User: The target is the small subunit of acetolactate synthase 2 from Hahella, or possibly one domain of it: MNTPAEIHQLQCQFSTQTGAIERLLRMIRVRGYRVQDLQLEMQGEFYQASFSVAGHRSINNLISQIDKLIEVTAIRHVAPQALDKCA

The starting design is a 79-residue minibinder: DEFYEYVYRRVKRLIKEVKEKGKAVSLEIPSPEDLFKVLSFILKIVLNHPNISVSITVDDDDNIFIELYLSKEDQEKNQ

Predicted structure:
């Protein structure tokens, strides 16, 4: 039994190294997800990324793989709640 | 390659506009190429400008919609 593709909202903080965003996007793609939207903002010495991905696989596996990237300092799955703690 | 030269020119113009106008500007790029490669290329150009924030949306036909805007810190200082 397969579920329909689901959209997951993620928030990620990573270093300002140019290659970091490419590695993030590649990880998403090779794990079978499709980027729906992406917002990036520089906050001090790091980038804050908010993005949505669509896919059929466990989002926890994607999150775990992104968390392993050396450039990534934080990643979290945003459930359907509007609050975040960055403010 | 002609497509990436086109994308480069469009994105550089967008960056110039957001720096001059101080507000969000948008660009649509129809993507006949690999979405991963096009997004990576665009973001490498944009992220050389740390005062610029970017919002990207991709529709079902792989059309890429880009909005650039100044970061909150720069907006406060530039006003």
């Amino acid at each position: 039994m397969n579920t329909p593709a689901e959209i997951h909202q993620l928030q990620c903080q990573f270093s300002t190294q140019t290659g970091a965003i490419e590695r993030l996007l590649r990880m998403i793609r090779v794990r079978g997800y499709r980027v729906q939207d992406l917002q990036l903002e520089m906050q001090g010495e790091f980038y804050q990324a908010s993005f949505s991905v669509a896919g059929h696989r466990s989002i926890n596996n994607l999150i775990s793989q992104i968390d392993k990237l050396i450039e990534v300092t934080a990643i979290r799955h945003v459930a359907p709640q509007a609050l975040d703690k960055c403010a | 390659d002609e497509f990436y030269e086109y994308v480069y020119r469009r994105v550089k113009r967008l960056i110039k506009e957001v720096k001059e106008k101080g507000k969000a500007v948008s660009l649509e790029i129809p993507s006949p190429e690999d979405l991963f490669k096009v997004l990576s290329f665009i973001l490498k150009i944009v992220l050389n400008h740390p005062n610029i924030s970017v919002s990207i949306t991709v529709d079902d036909d792989d059309n890429i919609f880009i909005e650039l805007y100044l970061s909150k810190e720069d907006q406060e200082k530039n006003q």

Where does it sit?

Reply: The structures and binding outcomes here are all computed predictions, with nothing measured. The binder's second strand pairs with a target strand, through backbone hydrogen bonds from binder Val54, Ile56 and Val58 to target Leu40, Leu38 and Gln36. Its second helix lies against the target helix carrying Ile21, Glu22, Leu25, Arg26 and Arg29. Binder Asp34, Lys44 and Asp62 form salt bridges with target Arg29, Glu22 and Arg34, respectively.

User: What happens if binder Asp34 changes to Glu and Thr57 to Ile?

Reply: The predicted effect is strongly negative. Originally, Asp34 reaches target Arg29 from a loop, while Thr57 on the pairing strand grazes target Gln36 and Asp37. The variant cannot be placed reliably, so its contacts offer no explanation. The starting design stays.

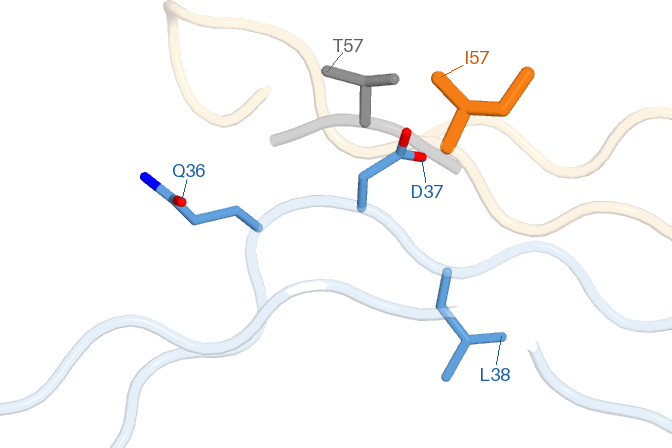
Binder Thr57 to Ile beside target Gln36, Asp37 and Leu38, with the old side chain gray, the new one orange and target residues blue. Only one of the repeated predictions is pictured each time, with dashes for its possible hydrogen bonds; the description keeps to bonds found in a majority of the models.

User: What about Ser40 to Leu and Leu47 to Met?

Reply: This step comes out ahead in the prediction. On the binder's second helix, Ser40 only brushes target Glu22 and Leu25, whereas leucine rests against both and against target Ile21. Met47 keeps its predecessor's contacts with target Ile21, Leu40 and Tyr47, adding target Phe14 and a backbone hydrogen bond to Tyr47. Fuller coverage of this largely nonpolar surface probably helps, though neither change can be credited alone. Both enter the best design so far.

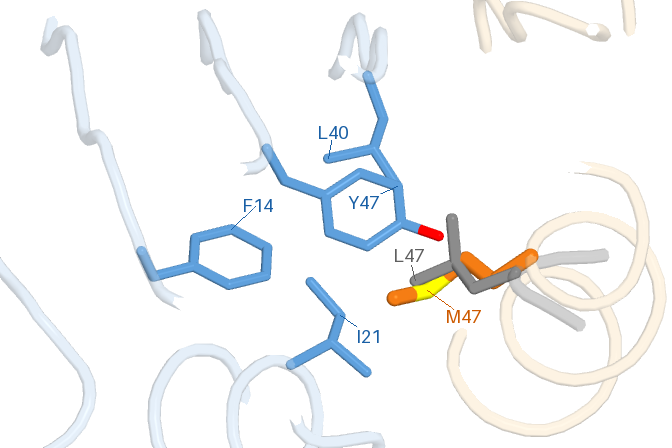
Binder Leu47 to Met among target Phe14, Ile21, Leu40 and Tyr47.

User: From there, how do Leu39 to Thr and Asp62 to Gly fare?

Reply: The modelled interaction gets much weaker. Helical Leu39 loses its contact with target Val35, and glycine in the third strand cannot replace the salt bridge to target Arg34. Binder Asp59 also loses its backbone hydrogen bond to that arginine. Any of these losses could matter, and neither change is kept.

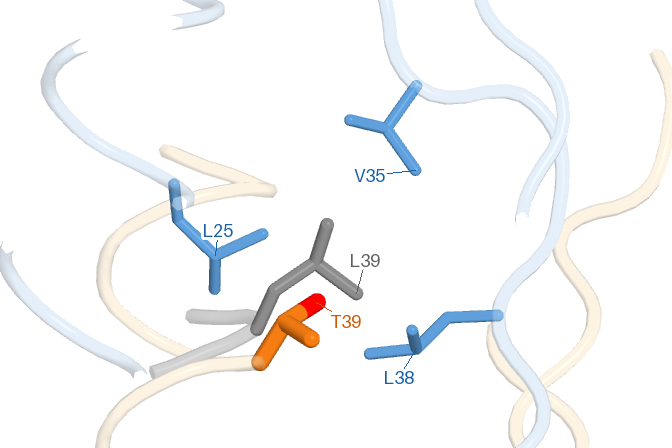
Binder Leu39 to Thr near target Leu25, Val35 and Leu38.

User: And Phe36 to Leu with binder Leu40 to Asp?

Reply: That pair is computed to be very unfavorable and is dropped. On the second helix, Leu36 still meets target Leu25, Arg26 and Arg29. Asp40, however, gives up target Ile21 and Leu25 and brings a negative charge close to target Glu22. The binder shifts, losing other nonpolar contacts. Repulsion and poorer packing are plausible causes.

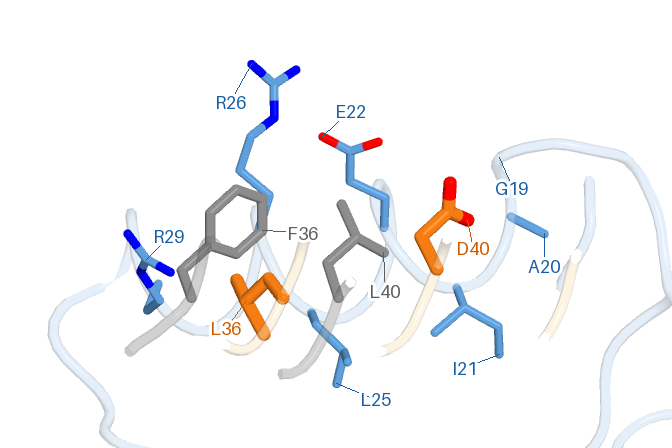
Binder Phe36 to Leu and Leu40 to Asp, with target Ile21, Glu22, Leu25, Arg26 and Arg29.

User: What do Met47 to Gly and Thr57 to Ser do?

Reply: They make the design far less likely to bind, by the model, and are discarded. Glycine has no side chain to fill methionine's place among target Phe14, Ile21, Leu40 and Tyr47, and it may loosen the helix. On the strand, Ser57 lacks the hydrogen bond that Thr57 makes to target Asp37 in the best design so far.

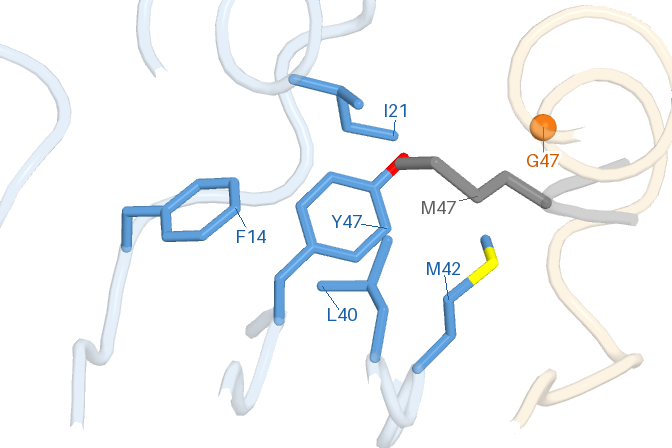
Binder Met47 to Gly with target Phe14, Ile21, Leu40, Met42 and Tyr47.

User: Suppose binder Leu40 goes to Asn and Val54 to Met.

Reply: The result falls far behind in the prediction, so both are set aside. The leucine covers target Ile21, Glu22 and Leu25, and Val54 pairs with target Leu40. Polar asparagine may suit the helical patch poorly, but the variant's placement is too uncertain to show what happens.

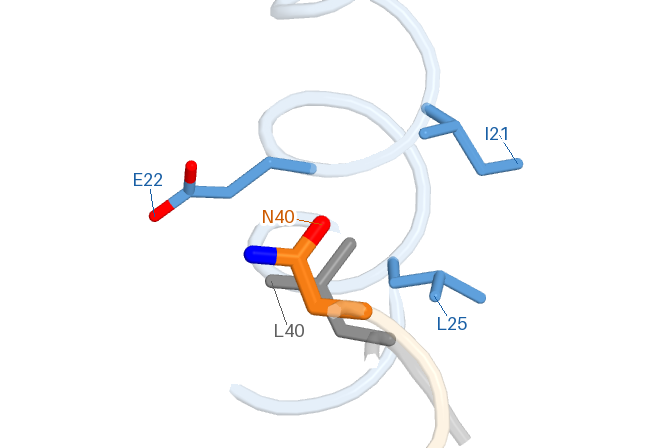
Binder Leu40 to Asn, overlaid on the earlier design's pose, beside target Ile21, Glu22 and Leu25.

User: How about binder Leu40 to Phe and Met47 to Pro?

Reply: The predicted effect is large and negative. Despite its size, Phe40 only skims target Glu22 and Leu25, and Pro47 retains just target Tyr47 among methionine's partners. Proline tends to disrupt helices, so phenylalanine cannot be judged separately. A new hydrogen bond from binder Tyr69 to target Gln39 apparently fails to compensate. Neither change stays.

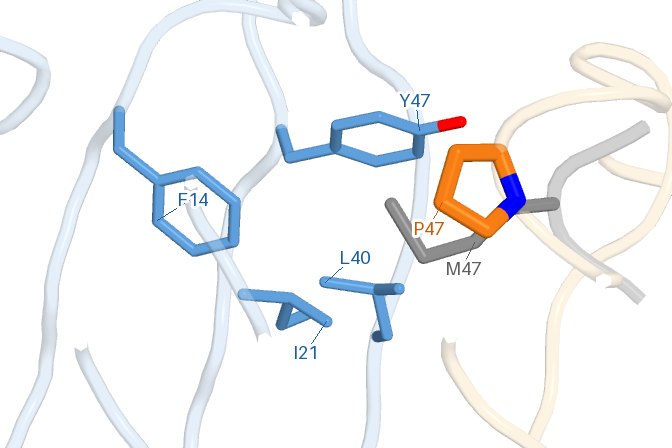
Binder Met47 to Pro facing target Phe14, Ile21, Leu40 and Tyr47.

User: What follows from Asp34 to Tyr and Met47 to Phe?

Reply: A much weaker modelled interaction, so the pair is left out. Tyr34 forfeits the salt bridge to target Arg29. Phe47 still touches target Ile21, Leu40 and Tyr47, but trades target Phe14 for Thr18 and lacks the backbone hydrogen bond. Binder Leu40 also leaves target Ile21. A rigid ring may fit here less well than flexible methionine.

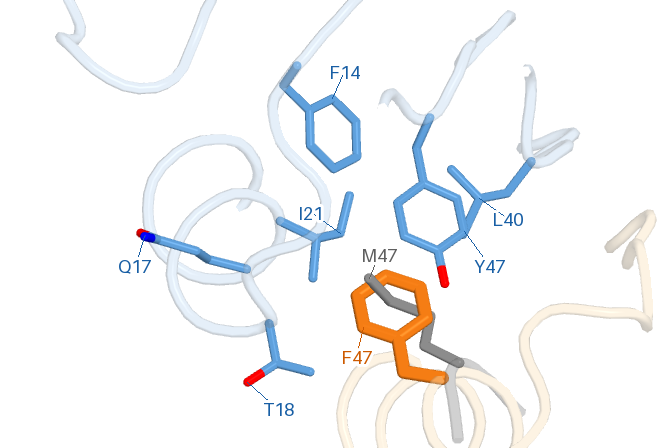
Binder Met47 to Phe amid target Phe14, Gln17, Thr18, Ile21, Leu40 and Tyr47.

User: And Ile56 to Arg with Val58 to Tyr?

Reply: By the model, this variant is much less likely to bind. Both strand positions lose their backbone hydrogen bonds, to target Leu38 and Gln36. Arg56 instead forms a salt bridge with target Asp37, which Tyr58 hardly reaches, and binder Asp59 replaces Asp62 as the charged partner of target Arg34. The new salt bridges seem a poor substitute for strand pairing. The best design so far stands.

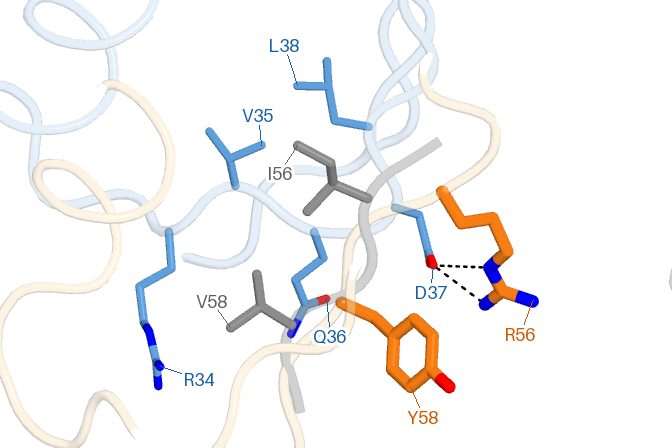
Binder Ile56 to Arg and Val58 to Tyr along target Arg34 through Leu38.

User: What about Lys44 to Glu and Ser53 to Ala?

Reply: This step is computed to be favorable, and both changes carry forward. The contacts do not explain it: on the helix, a salt bridge to target Glu22 gives way to neighboring negative charges, while on the strand Ala53 lies against target Glu41 as serine does. One change could be masking a cost of the other.

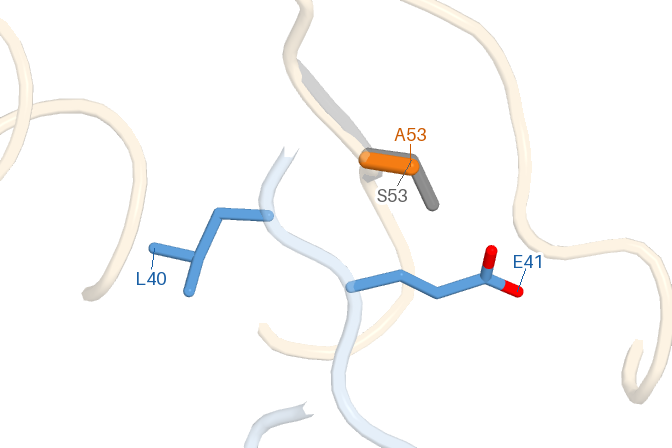
Binder Ser53 to Ala next to target Leu40 and Glu41.

User: How do Pro32 to Gly and Asp74 to Ala compare with that?

Reply: They come out ahead in the prediction and join the best design so far. Neither loop position 32 nor position 74 in the third helix touches the target consistently, before or after, and binder Thr57 loses its hydrogen bond to target Asp37. Any benefit is presumably indirect.

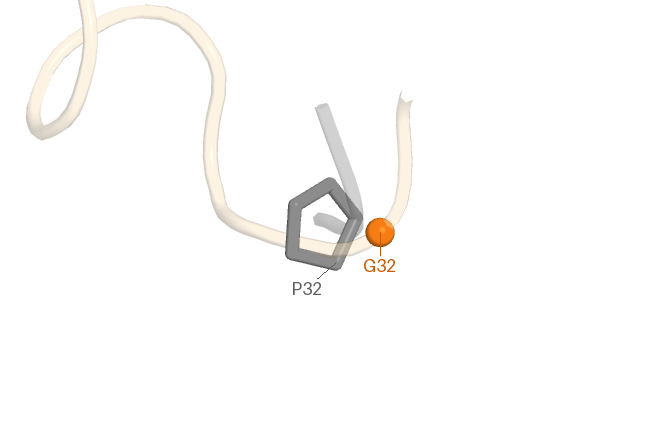
Binder Pro32 to Gly, with no target residue near enough to draw.

User: And Glu5 to Asp with Ser31 to Ala?

Reply: The predicted effect is about neutral, and they are not adopted. These positions, in the first helix and a loop, have no lasting target contact with either set of side chains.

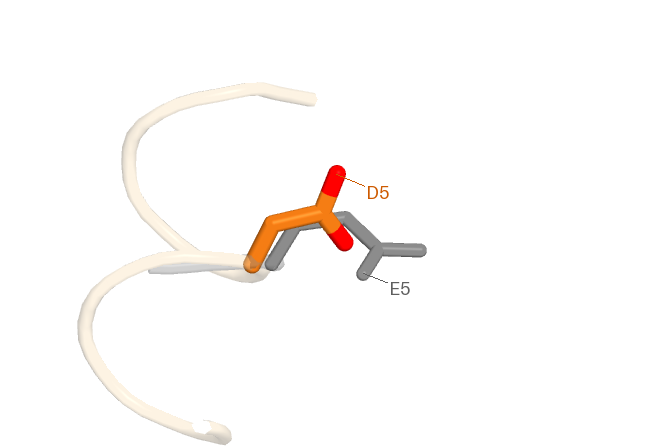
Binder Glu5 to Asp, with no target residue in drawing range.

User: What of Asn51 to Ser and Ile66 to Val?

Reply: The modelled interaction is essentially unchanged. Loop position 51 and third-strand position 66 engage the target in neither version, which may explain the tolerance. Asn51 and Ile66 remain.

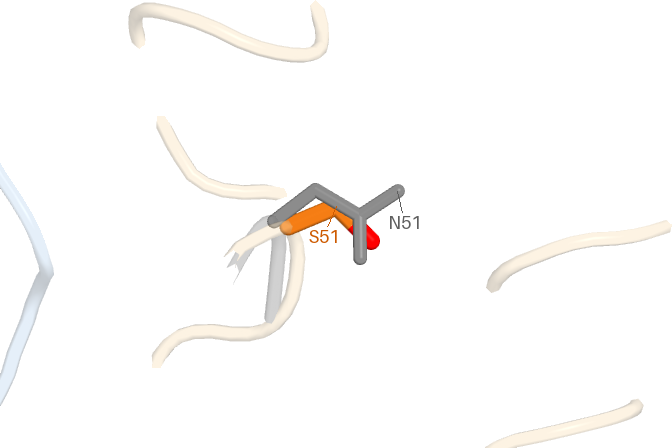
Binder Asn51 to Ser, with no target residue close enough to show.

User: What if Phe36 goes to Leu and Ile56 to Phe?

Reply: The combination is computed to be unfavorable and is not kept. Leu36 preserves the contacts with target Leu25, Arg26 and Arg29. Phe56 keeps the backbone bond to target Leu38 and adds packing there, but binder Leu39 parts from target Val35. The new ring might crowd the interface, or the smaller leucine might cover the target helix less fully.

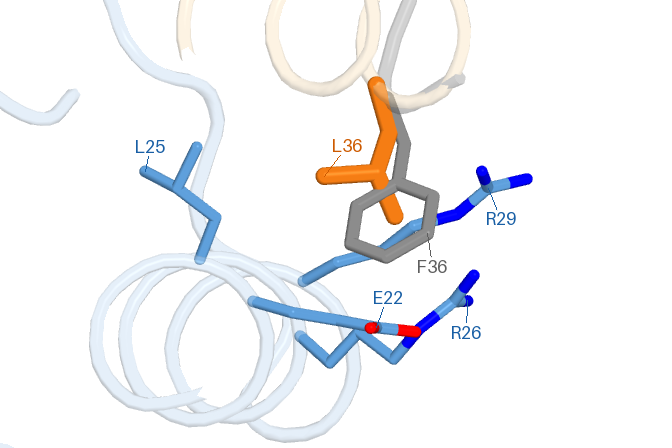
Binder Phe36 to Leu against target Glu22, Leu25, Arg26 and Arg29.

User: How does Val54 to Met with Ser71 to Val turn out?

Reply: It comes out behind in the prediction, so neither is retained. Met54 maintains the pairing and packing with target Leu40, and loop residue 71 still meets target Glu41. However, binder Lys72 loses its backbone hydrogen bond to that glutamate, and binder Glu73 leaves target Gln43 and Gly44. The cost may lie in these third-helix contacts.

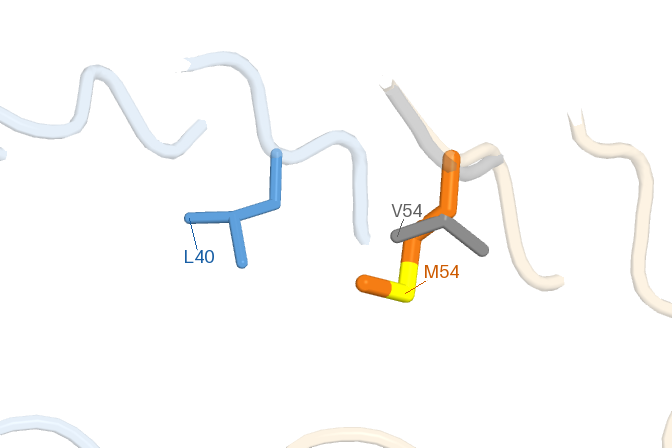
Binder Val54 to Met beside target Leu40.

User: And Met47 to Val with Val58 to Trp?

Reply: The modelled interaction weakens greatly, and both are dropped. Shorter Val47 touches target Tyr47 without the hydrogen bond and no longer reaches target Ile21 or Leu40. Trp58 leans on target Val35 and Gln36 and bonds to Val35's backbone, but its strand pairing is gone. Binder Leu39 and Asp62 also lose target Val35 and Arg34, suggesting that the bulky ring disturbs its neighbors.

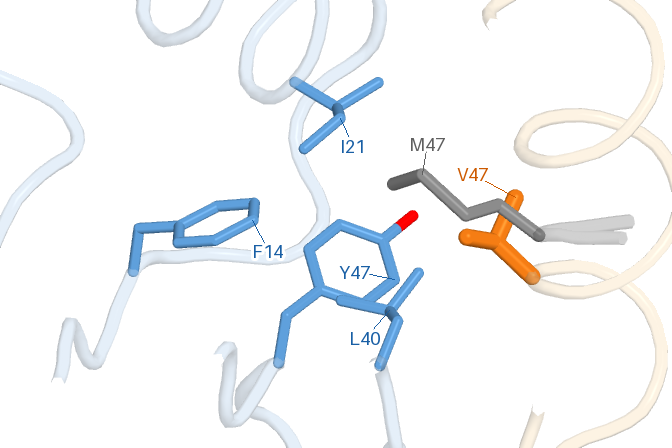
Binder Met47 to Val near target Phe14, Ile21, Leu40 and Tyr47.

User: Which design is best overall?

Reply: The one combining Pro32 to Gly, Ser40 to Leu, Lys44 to Glu, Leu47 to Met, Ser53 to Ala and Asp74 to Ala. It is far ahead of the start in the prediction, with a confidently modelled interface. Its sequence is: DEFYEYVYRRVKRLIKEVKEKGKAVSLEIPSGEDLFKVLLFILEIVMNHPNIAVSITVDDDDNIFIELYLSKEAQEKNQ

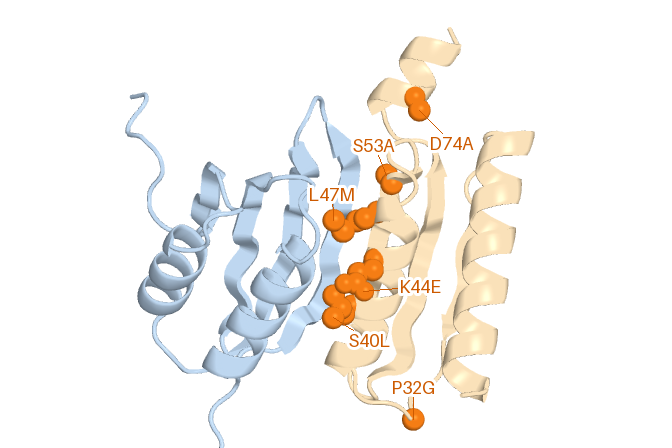
The whole final complex, with the target pale blue, the binder pale orange and side chains differing from the start as orange spheres.

User: What does this target want from a binder?

Reply: The predictions favor a nonpolar helix face beside a paired strand. On the helix, binder Phe36 covers target Leu25, Arg26 and Arg29, binder leucines 39, 40 and 43 cover target Ile21, Leu25, Val35 and Leu38, and long, flexible Met47 reaches target Leu40 and Tyr47. On the strand, they favor beta-branched Val54, Ile56 and Val58 with their backbone bonds intact. At the edges, acidic binder Asp62 meets target Arg34, and binder Lys72 and Glu73 hydrogen-bond to target Glu41 and Gly44.

Variants with polar residues at binder positions 39 or 40, with glycine, proline, valine or phenylalanine at 47, or with larger side chains at 54, 56 or 58 fare worse in the model. Because the changes come in pairs, each of these preferences is an inference.